A helical minibinder against a phage tail assembly protein

The starting design was an 86-residue minibinder that laid its first two helices against a phage tail assembly protein. All structures and outcomes here were computed, with the effect of each change inferred from a predicted interface rather than measured.

Target sequence: METVKLSKEYRFEDFEPVTELNLDLDNLKGSDILEVSDLLQSQGHVTVQTSLDHKVHVALAARCIGRPIEYLNGLPAKDFVKVCQKVQNFLLS

Starting binder: SREELRREIDEDFRELARYAQQVIDILQNSPPDEDSDELVEFLEQYMEQLQEVVRQNVSPAVKQFVEETGELFKALREELEREARQ

The predicted pose of the binder on its target:
């Protein structure tokens, strides 16, 4: 639904290379948000502003694509920010 | 403890401001592309929200750090406007 065009072909471990990521944000459920919140809390993070927090953004995006968070953490920085921007826009809308 | 929680809250706000600084740095060091306007607008909304929230219960050091981040974003916008007029 939301597509992020990547600055270059992205290769990570044994996953197929991609030139874009498709974030199906409309399929996110309240349980996804609660589970991400629980995960971050278990890691010792206090999340003051969920809608601004890039750790929340990347965790939700990883759920949208069925990939581990490390997959997204490996993106070029500008592509990483584009992914987080799409999630933030969704959360603020 | 109450003191430990305040420290964790301050660290979270500092991290949010640092992330904004990283996005500013990316935009300053990358050629503008079709996504750059959207990222500037993202930063605008991000900084507005962050500045509003830090008016409340955060340390003066964190308030100053967020203010400095806002000045960096203002400088970025002015640079981009100058380049657009050329």
């Amino acid at each position: 639904m939301e597509t992020v065009k990547l600055s270059k072909e992205y290769r990570f471990e044994d996953f197929e290379p991609v030139t874009e990521l498709n974030l199906d944000l409309d399929n996110l459920k309240g349980s996804d948000i609660l589970e991400v919140s629980d995960l971050l809390q278990s890691q010792g993070h206090v999340t003051v502003q969920t809608s601004l927090d890039h750790k929340v953004h990347v965790a939700l995006a990883a759920r949208c694509i069925g990939r581990p968070i490390e997959y997204l953490n490996g993106l070029p920085a500008k592509d990483f920010v584009k992914v987080c921007q799409k999630v933030q826009n969704f959360l603020l809308s | 403890s109450r003191e430990e929680l305040r420290r964790e809250i301050d660290e979270d706000f500092r991290e949010l401001a640092r992330y904004a600084q990283q996005v500013i740095d990316i935009l300053q060091n990358s050629p503008p592309d079709e996504d750059s306007d959207e990222l500037v607008e993202f930063l605008e909304q991000y900084m507005e929200q962050l500045q509003e929230v830090v008016r409340q219960n955060v340390s003066p050091a964190v308030k100053q750090f967020v203010e400095e981040t806002g000045e960096l974003f203002k400088a970025l916008r002015e640079e981009l406007e100058r380049e657009a007029r050329q």

At one end of the site, binder residues E8, I9, D12 and F13 met a target loop carrying V46 and V48. In the middle, binder L16, Y46 and Q49 gathered around target L52. At the other end, binder V23, I26, L39 and F42 lay along a target helix, whose K78 and K82 paired with binder D33 and D35. Below, target residues are always marked as such, and all others are the binder's. Each candidate was built on the parent sequence, meaning the best design up to that point.

The first candidate was F13P/L16F/V23K/D33G. F13 had touched target V48, L16 target Q49, L52 and D53, V23 target V81, and D33 target K78. Given these changes, the model expected greatly diminished binding. It found no reliable pose, so the cause was unclear, though a proline inside helix 1 was an obvious suspect.

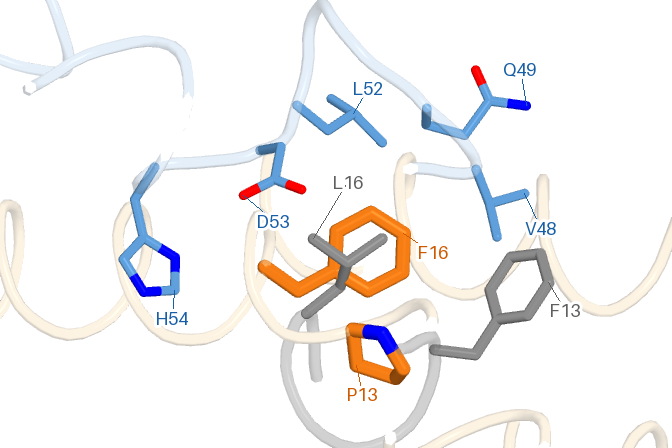
L16F and F13P, overlaid on the parent's pose near target V48, L52 and D53, with old side chains gray, new ones orange and target residues blue. The close-ups each come from a single predicted structure, whose polar contacts are dashed; only those that persist from model to model count as bonds in the text.

E8Y/L16R altered the glutamate resting on target V46 and the leucine beside target L52. In the prediction, it rendered the binder less sticky toward the target. R16 made a salt bridge to target D53 and Y8 bonded to the backbone of target V46, but D12 lost its hydrogen bond to target V48 and E15 its bridge to target K55. The new contacts apparently did not repay those displaced.

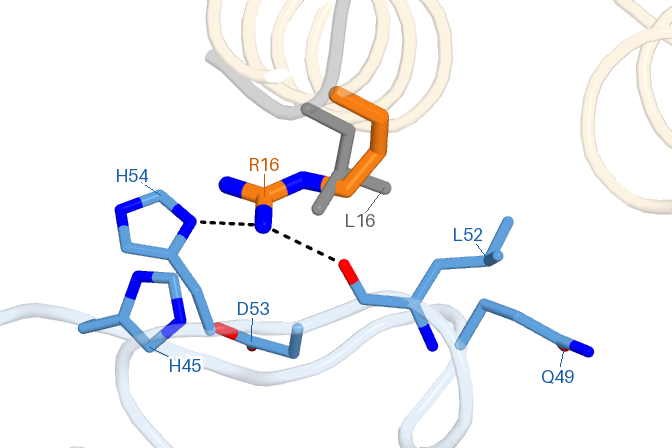
L16R beside target L52, D53 and H54.

F42A removed a ring that had leaned on target Q85 and Q88. Predicted binding after this change was much stronger, and it became the parent sequence. A42 still touched target Q85, and its backbone bonded to target Q88. Farther off, S30 and P31 gained hydrogen bonds to target K78, and D33 added a bridge to target K82. Losing the ring probably let this end of the binder settle better against the lysines.

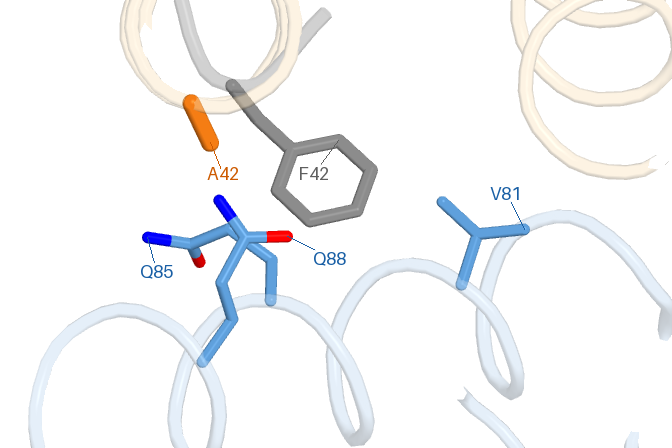
F42A against target V81, Q85 and Q88.

In Y19F/D33R, the tyrosine had rested on target H54 and the aspartate had bridged target K78 and K82. This variant's predicted affinity sank below the parent's. The pose shifted, F19 held no consistent contact, and D12 let go of target V48. R33 sat next to target K78, making charge repulsion a plausible contributor.

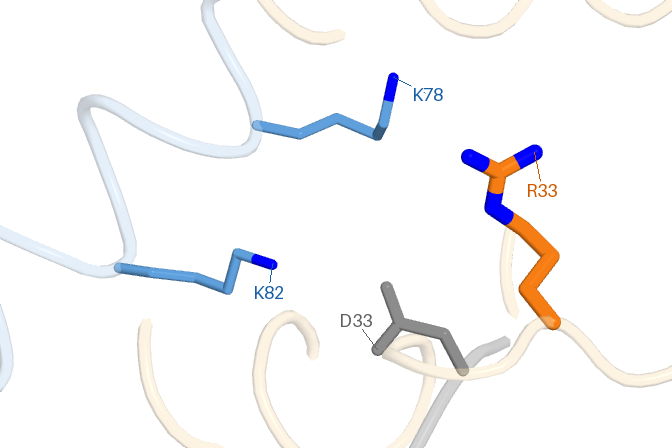
D33R near target K78 and K82.

A42F/Y46F restored the ring facing target Q85 and took the hydroxyl off the tyrosine touching target L52 and Q88. This was one to drop, predicted to bind far worse. F46 kept only target L52, and the recently gained links to target K78 and K82 disappeared. That looked like F42A being undone, though the missing hydroxyl may also have mattered.

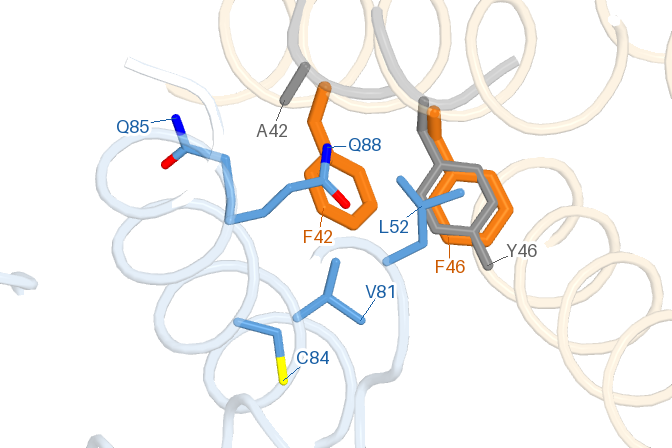
A42F and Y46F with target L52, Q85 and Q88.

E15I/L16K/P31E/L50H replaced the partner of target K55, two leucines near target L52, and the proline whose backbone bonded to target K78. The model suggested that this severely hindered recognition, and it offered no dependable pose. Polar groups around an exposed target leucine may have been costly, but the four changes could not be separated.

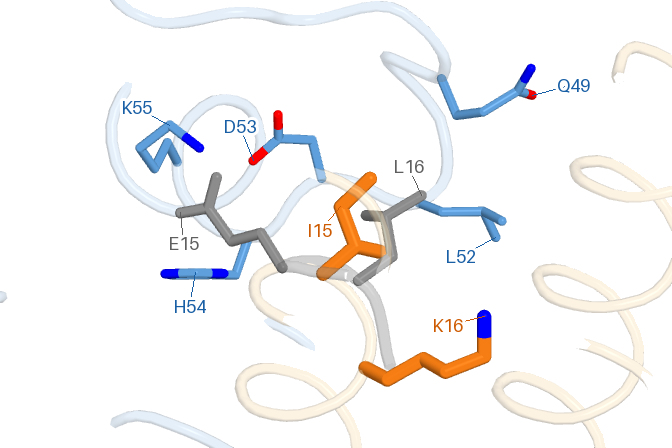
L16K and E15I, overlaid on the parent's pose near target L52, D53 and K55.

F13S/L16P/I26E/V53D changed three residues touching target Q49, along with I26, which lay on target A77 and K78. Given this set, the model expected sharply diminished binding. The binder docked differently, with its new D53 against target V48 and the other three making no lasting contact. Stripping four hydrophobic side chains while putting proline in a helix probably undermined the binding face.

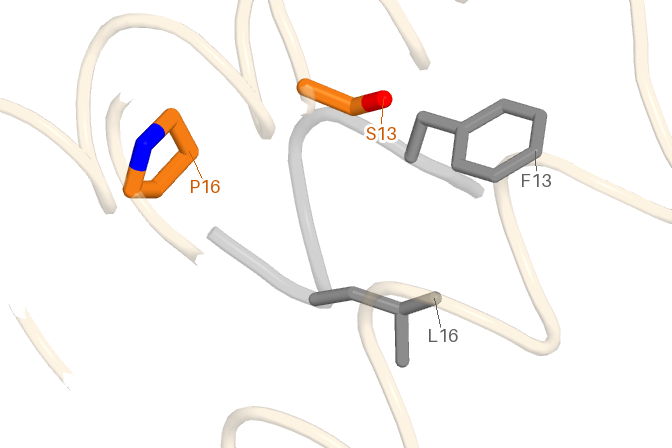
L16P and F13S, with the parent overlaid on the new pose and no target residue near enough to draw.

Y46K stood alone, replacing the ring that lay against target L52 and Q88. As modelled, it left the binder far less sticky. No trustworthy pose emerged, but the loss belonged to this one position. A flexible, charged lysine was presumably a poor cover for target L52.

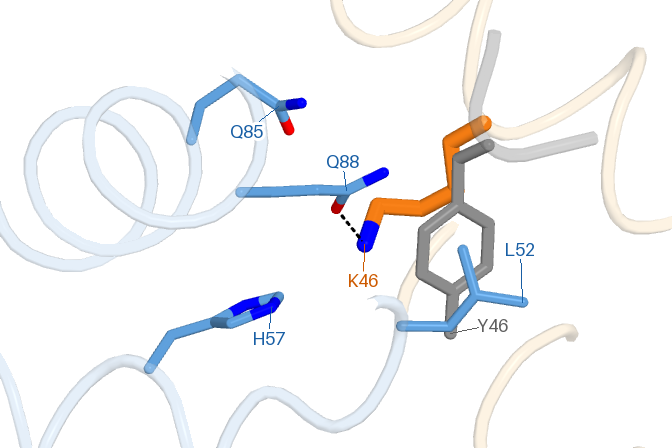
Y46K near target L52, H57 and Q88.

D12Q/A42Y changed the aspartate that bonded to the backbone of target V48, close to the like charge of target D53, and the alanine facing target Q85. Computed binding afterward was about the same, so the parent stayed. Q12 touched target V46 and V48 without the hydrogen bond, while Y42 spread over target V81, C84, Q85 and Q88. Gains and losses may have cancelled, and bulk at 42 was evidently not ruled out.

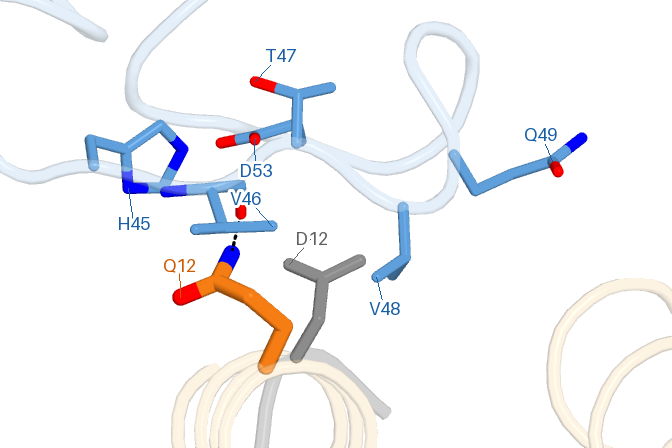
D12Q beside target V46, V48 and D53.

E8Q/D12N/Y19F/V53L made conservative swaps at residues touching target V46, V48, H54 and Q49, respectively. Its predicted affinity rose above the parent's, and all four changes were carried forward. N12 hydrogen-bonded to the backbones of target V46 and V48 and to target D53, turning a likely repulsion into a favorable contact. F19 nestled among target H54, F80, V81 and C84, while Q8 and L53 kept the old partners. N12 and F19 looked the likeliest contributors, though neither was tested alone.

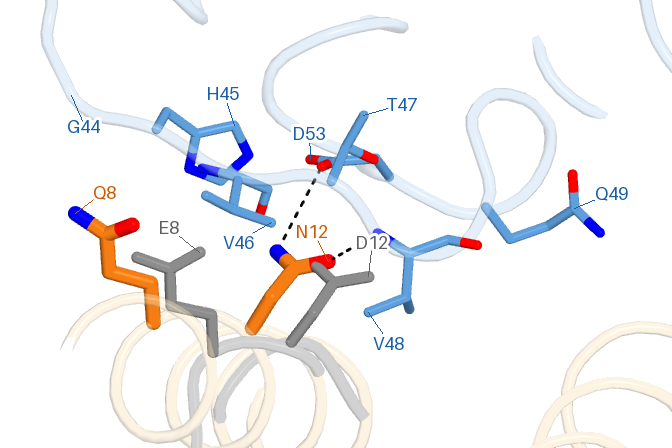
D12N and E8Q along target V46, T47, V48 and D53.

T69I lay in helix 3, where the threonine had no regular contact with the target. The prediction was no gain and no loss, and the change was not kept. I69 also stayed out of the interface, which probably explained the indifference.

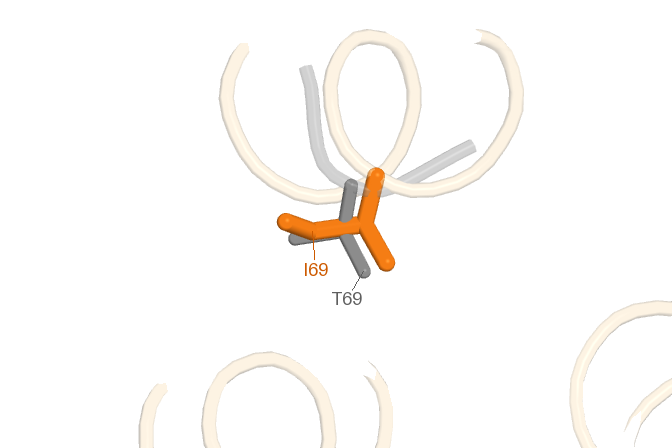
T69I, with no target residue near enough to draw.

Y46K came up again on the updated parent, where the tyrosine still met target L52 and Q88. The model suggested that it badly hindered recognition. The binder adopted another pose, in which K46 bonded to target Q88 but no longer touched target L52. This again pointed to a need for nonpolar surface at 46.

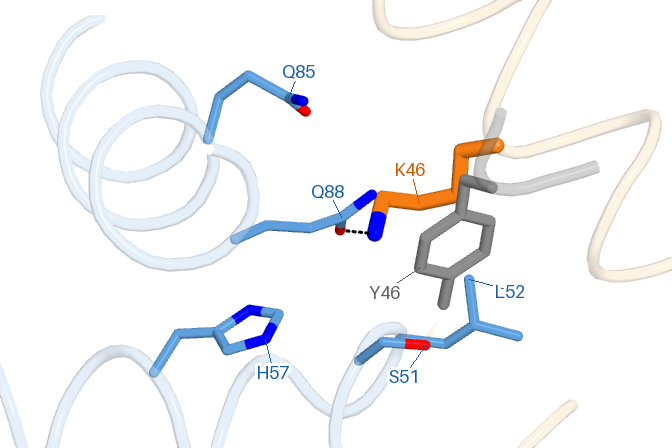
Y46K with target S51, L52 and Q88.

D33N/A42S neutralized the partner of target K78 and K82 and added a hydroxyl beside target Q85. Given this pair, the model expected diminished binding. S42 kept the alanine's contacts and added a hydrogen bond to target N89, but N33 held neither lysine, and N12 lost its bond to target D53. The missing charge seemed the likelier cause.

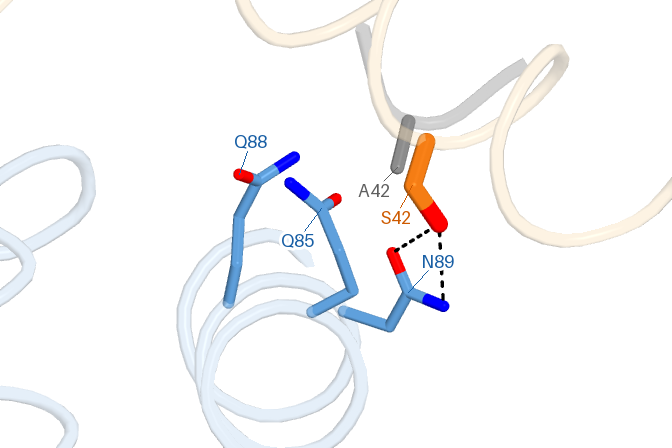
A42S among target Q85, Q88 and N89.

In V23S/E38V/A42Q/L50F, V23 had touched target V81, E38 had bridged target K86, A42 had faced target Q85, and L50 had grazed target L52. The modelled binder came out about as sticky as before, and the parent was retained. In a different pose, S23 and V38 were disengaged, while Q42 lay on target Q85 and F50 on target L52. The added packing by F50 may have offset the losses.

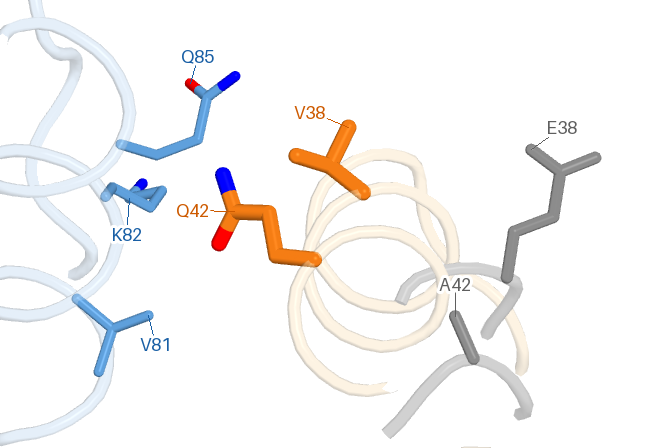
A42Q and E38V near target V81, K82 and Q85, with the parent overlaid on the new pose.

I9A/D33E/E34K/L53K involved both ends of the site. I9 and L53 had rested on target V48 and Q49, D33 had held the two target lysines, and E34 had brushed target K5. Predicted binding after these changes was much weaker, with no convincing pose. Lost hydrophobic contact and a new positive charge near the target's lysines could both have contributed.

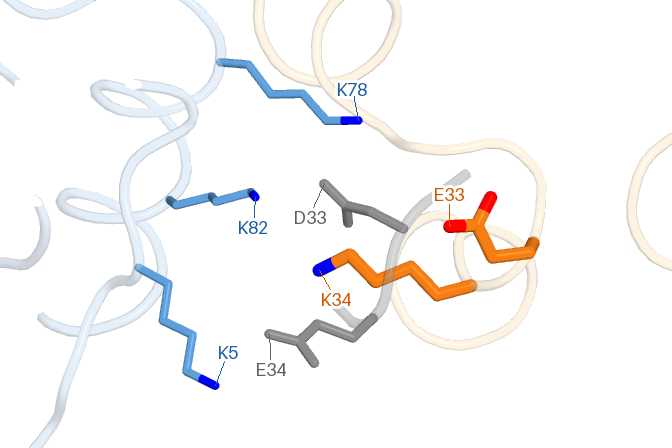
D33E and E34K, overlaid on the parent's pose near target K5, K78 and K82.

D35P/L50N replaced an aspartate paired with target K82 and the leucine at the edge of target L52. The variant's expected affinity fell far below the parent's, and the model could not place it reliably. Proline could not supply the salt bridge, and L50 may have mattered more to the binder's own packing than its slight target contact implied.

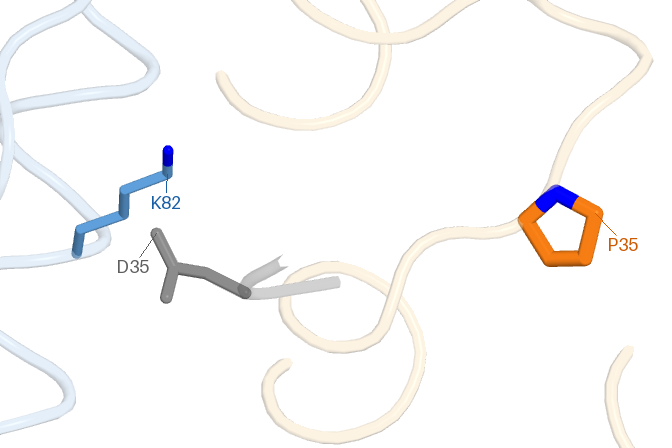
D35P, overlaid on the parent's pose beside target K82.

I9F/N12H/A42D/L53H changed three residues holding the target loop from V46 to Q49, plus the alanine at target Q85. It was a candidate to discard, with far worse predicted binding. The pose slid, F9 and H12 lost their hold, H53 only skimmed the target, and D42 bonded to target N89. Larger rings probably could not reproduce the close fit against the loop.

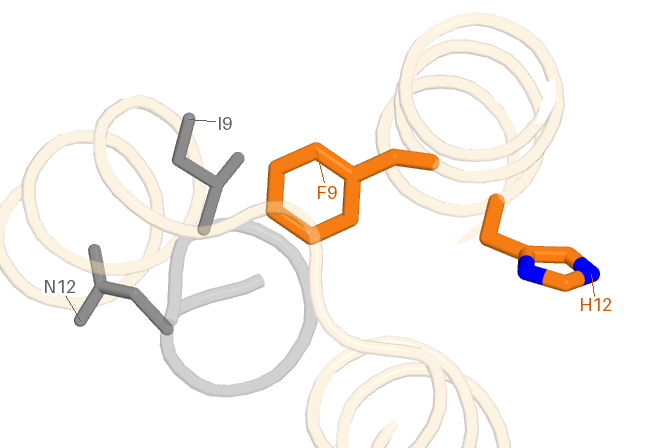
N12H and I9F, with the parent overlaid on the new pose and no target residue near enough to draw.

L16H/D33E/Y46V/Q49K swapped three residues surrounding target L52 and lengthened the acid between target K78 and K82. The model suggested that recognition suffered greatly. H16, V46 and K49 all still touched target L52, but E33 bridged only target K78, and N12 lost much of its grip on the target loop. Merely touching the target leucine was apparently no substitute for fitting around it.

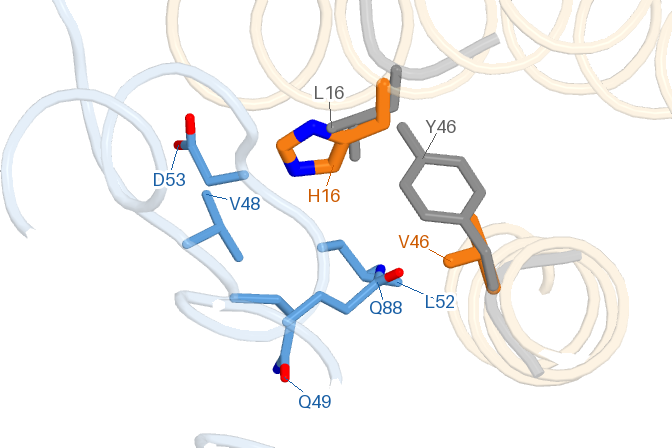
L16H and Y46V near target L52, D53 and Q88.

Q49E/V58G changed a glutamine lying on target L52 and a loop valine with no stable target contact. Given these two changes, the model expected improved binding, and both were kept. E49 still lay on target L52 and G58 remained out of contact, so the contacts did not explain the gain.

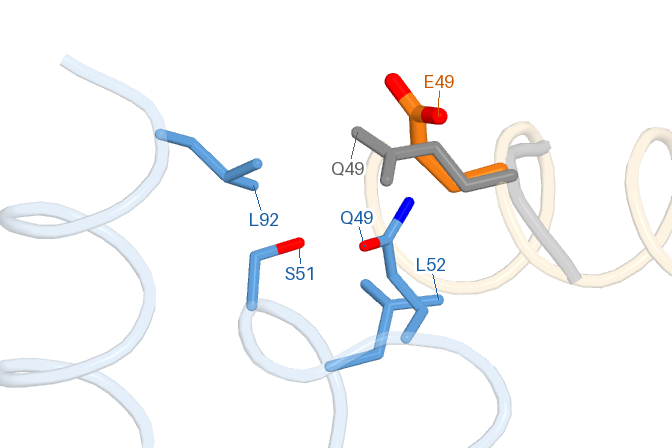
Binder change Q49E near target S51, L52 and L92.

That candidate was the best overall. It carried E8Q/D12N/Y19F/F42A/Q49E/V53L/V58G, had a confidently modelled interface, and was predicted to bind far better than the starting design.

Final binder: SREELRRQIDENFRELARFAQQVIDILQNSPPDEDSDELVEALEQYMEELQELVRQNGSPAVKQFVEETGELFKALREELEREARQ

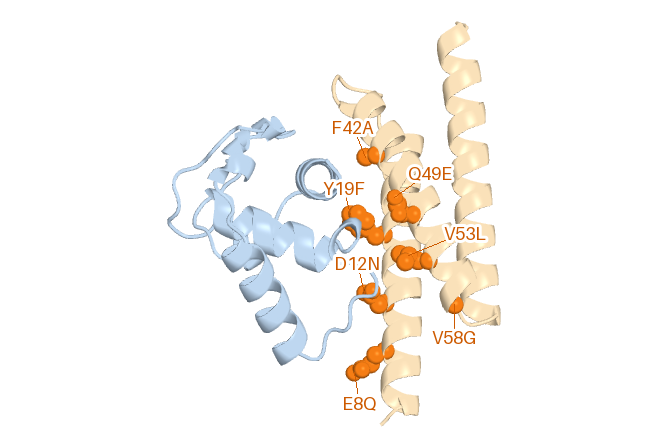
The whole final complex, with the target pale blue, the binder pale orange and side chains that differ from the start as orange spheres.

Taken together, the predictions favored a binder that held three patches at once. Along the target loop from V46 to Q49, they favored hydrophobic support from I9, F13 and L53, and a short neutral amide at 12 that could bond to both the loop backbone and target D53. Around target L52, they favored leucine at 16 and, most clearly, tyrosine at 46, with glutamate accepted at 49 and E15 pairing with nearby target K55. Along the target helix, they favored nonpolar F19, V23 and I26 around target V81, and acids at 33, 35 and 38 facing target K78, K82 and K86. Alanine at 42 was much preferred to phenylalanine, although tyrosine and glutamine were tolerated alongside other changes.

The clearest thing to avoid was lysine at 46. On the less direct evidence of combined changes, the predictions also disfavored prolines in the contacting helices, charged or polar replacements for L16, polar residues at 50, and removing or reversing the negative charge at 33.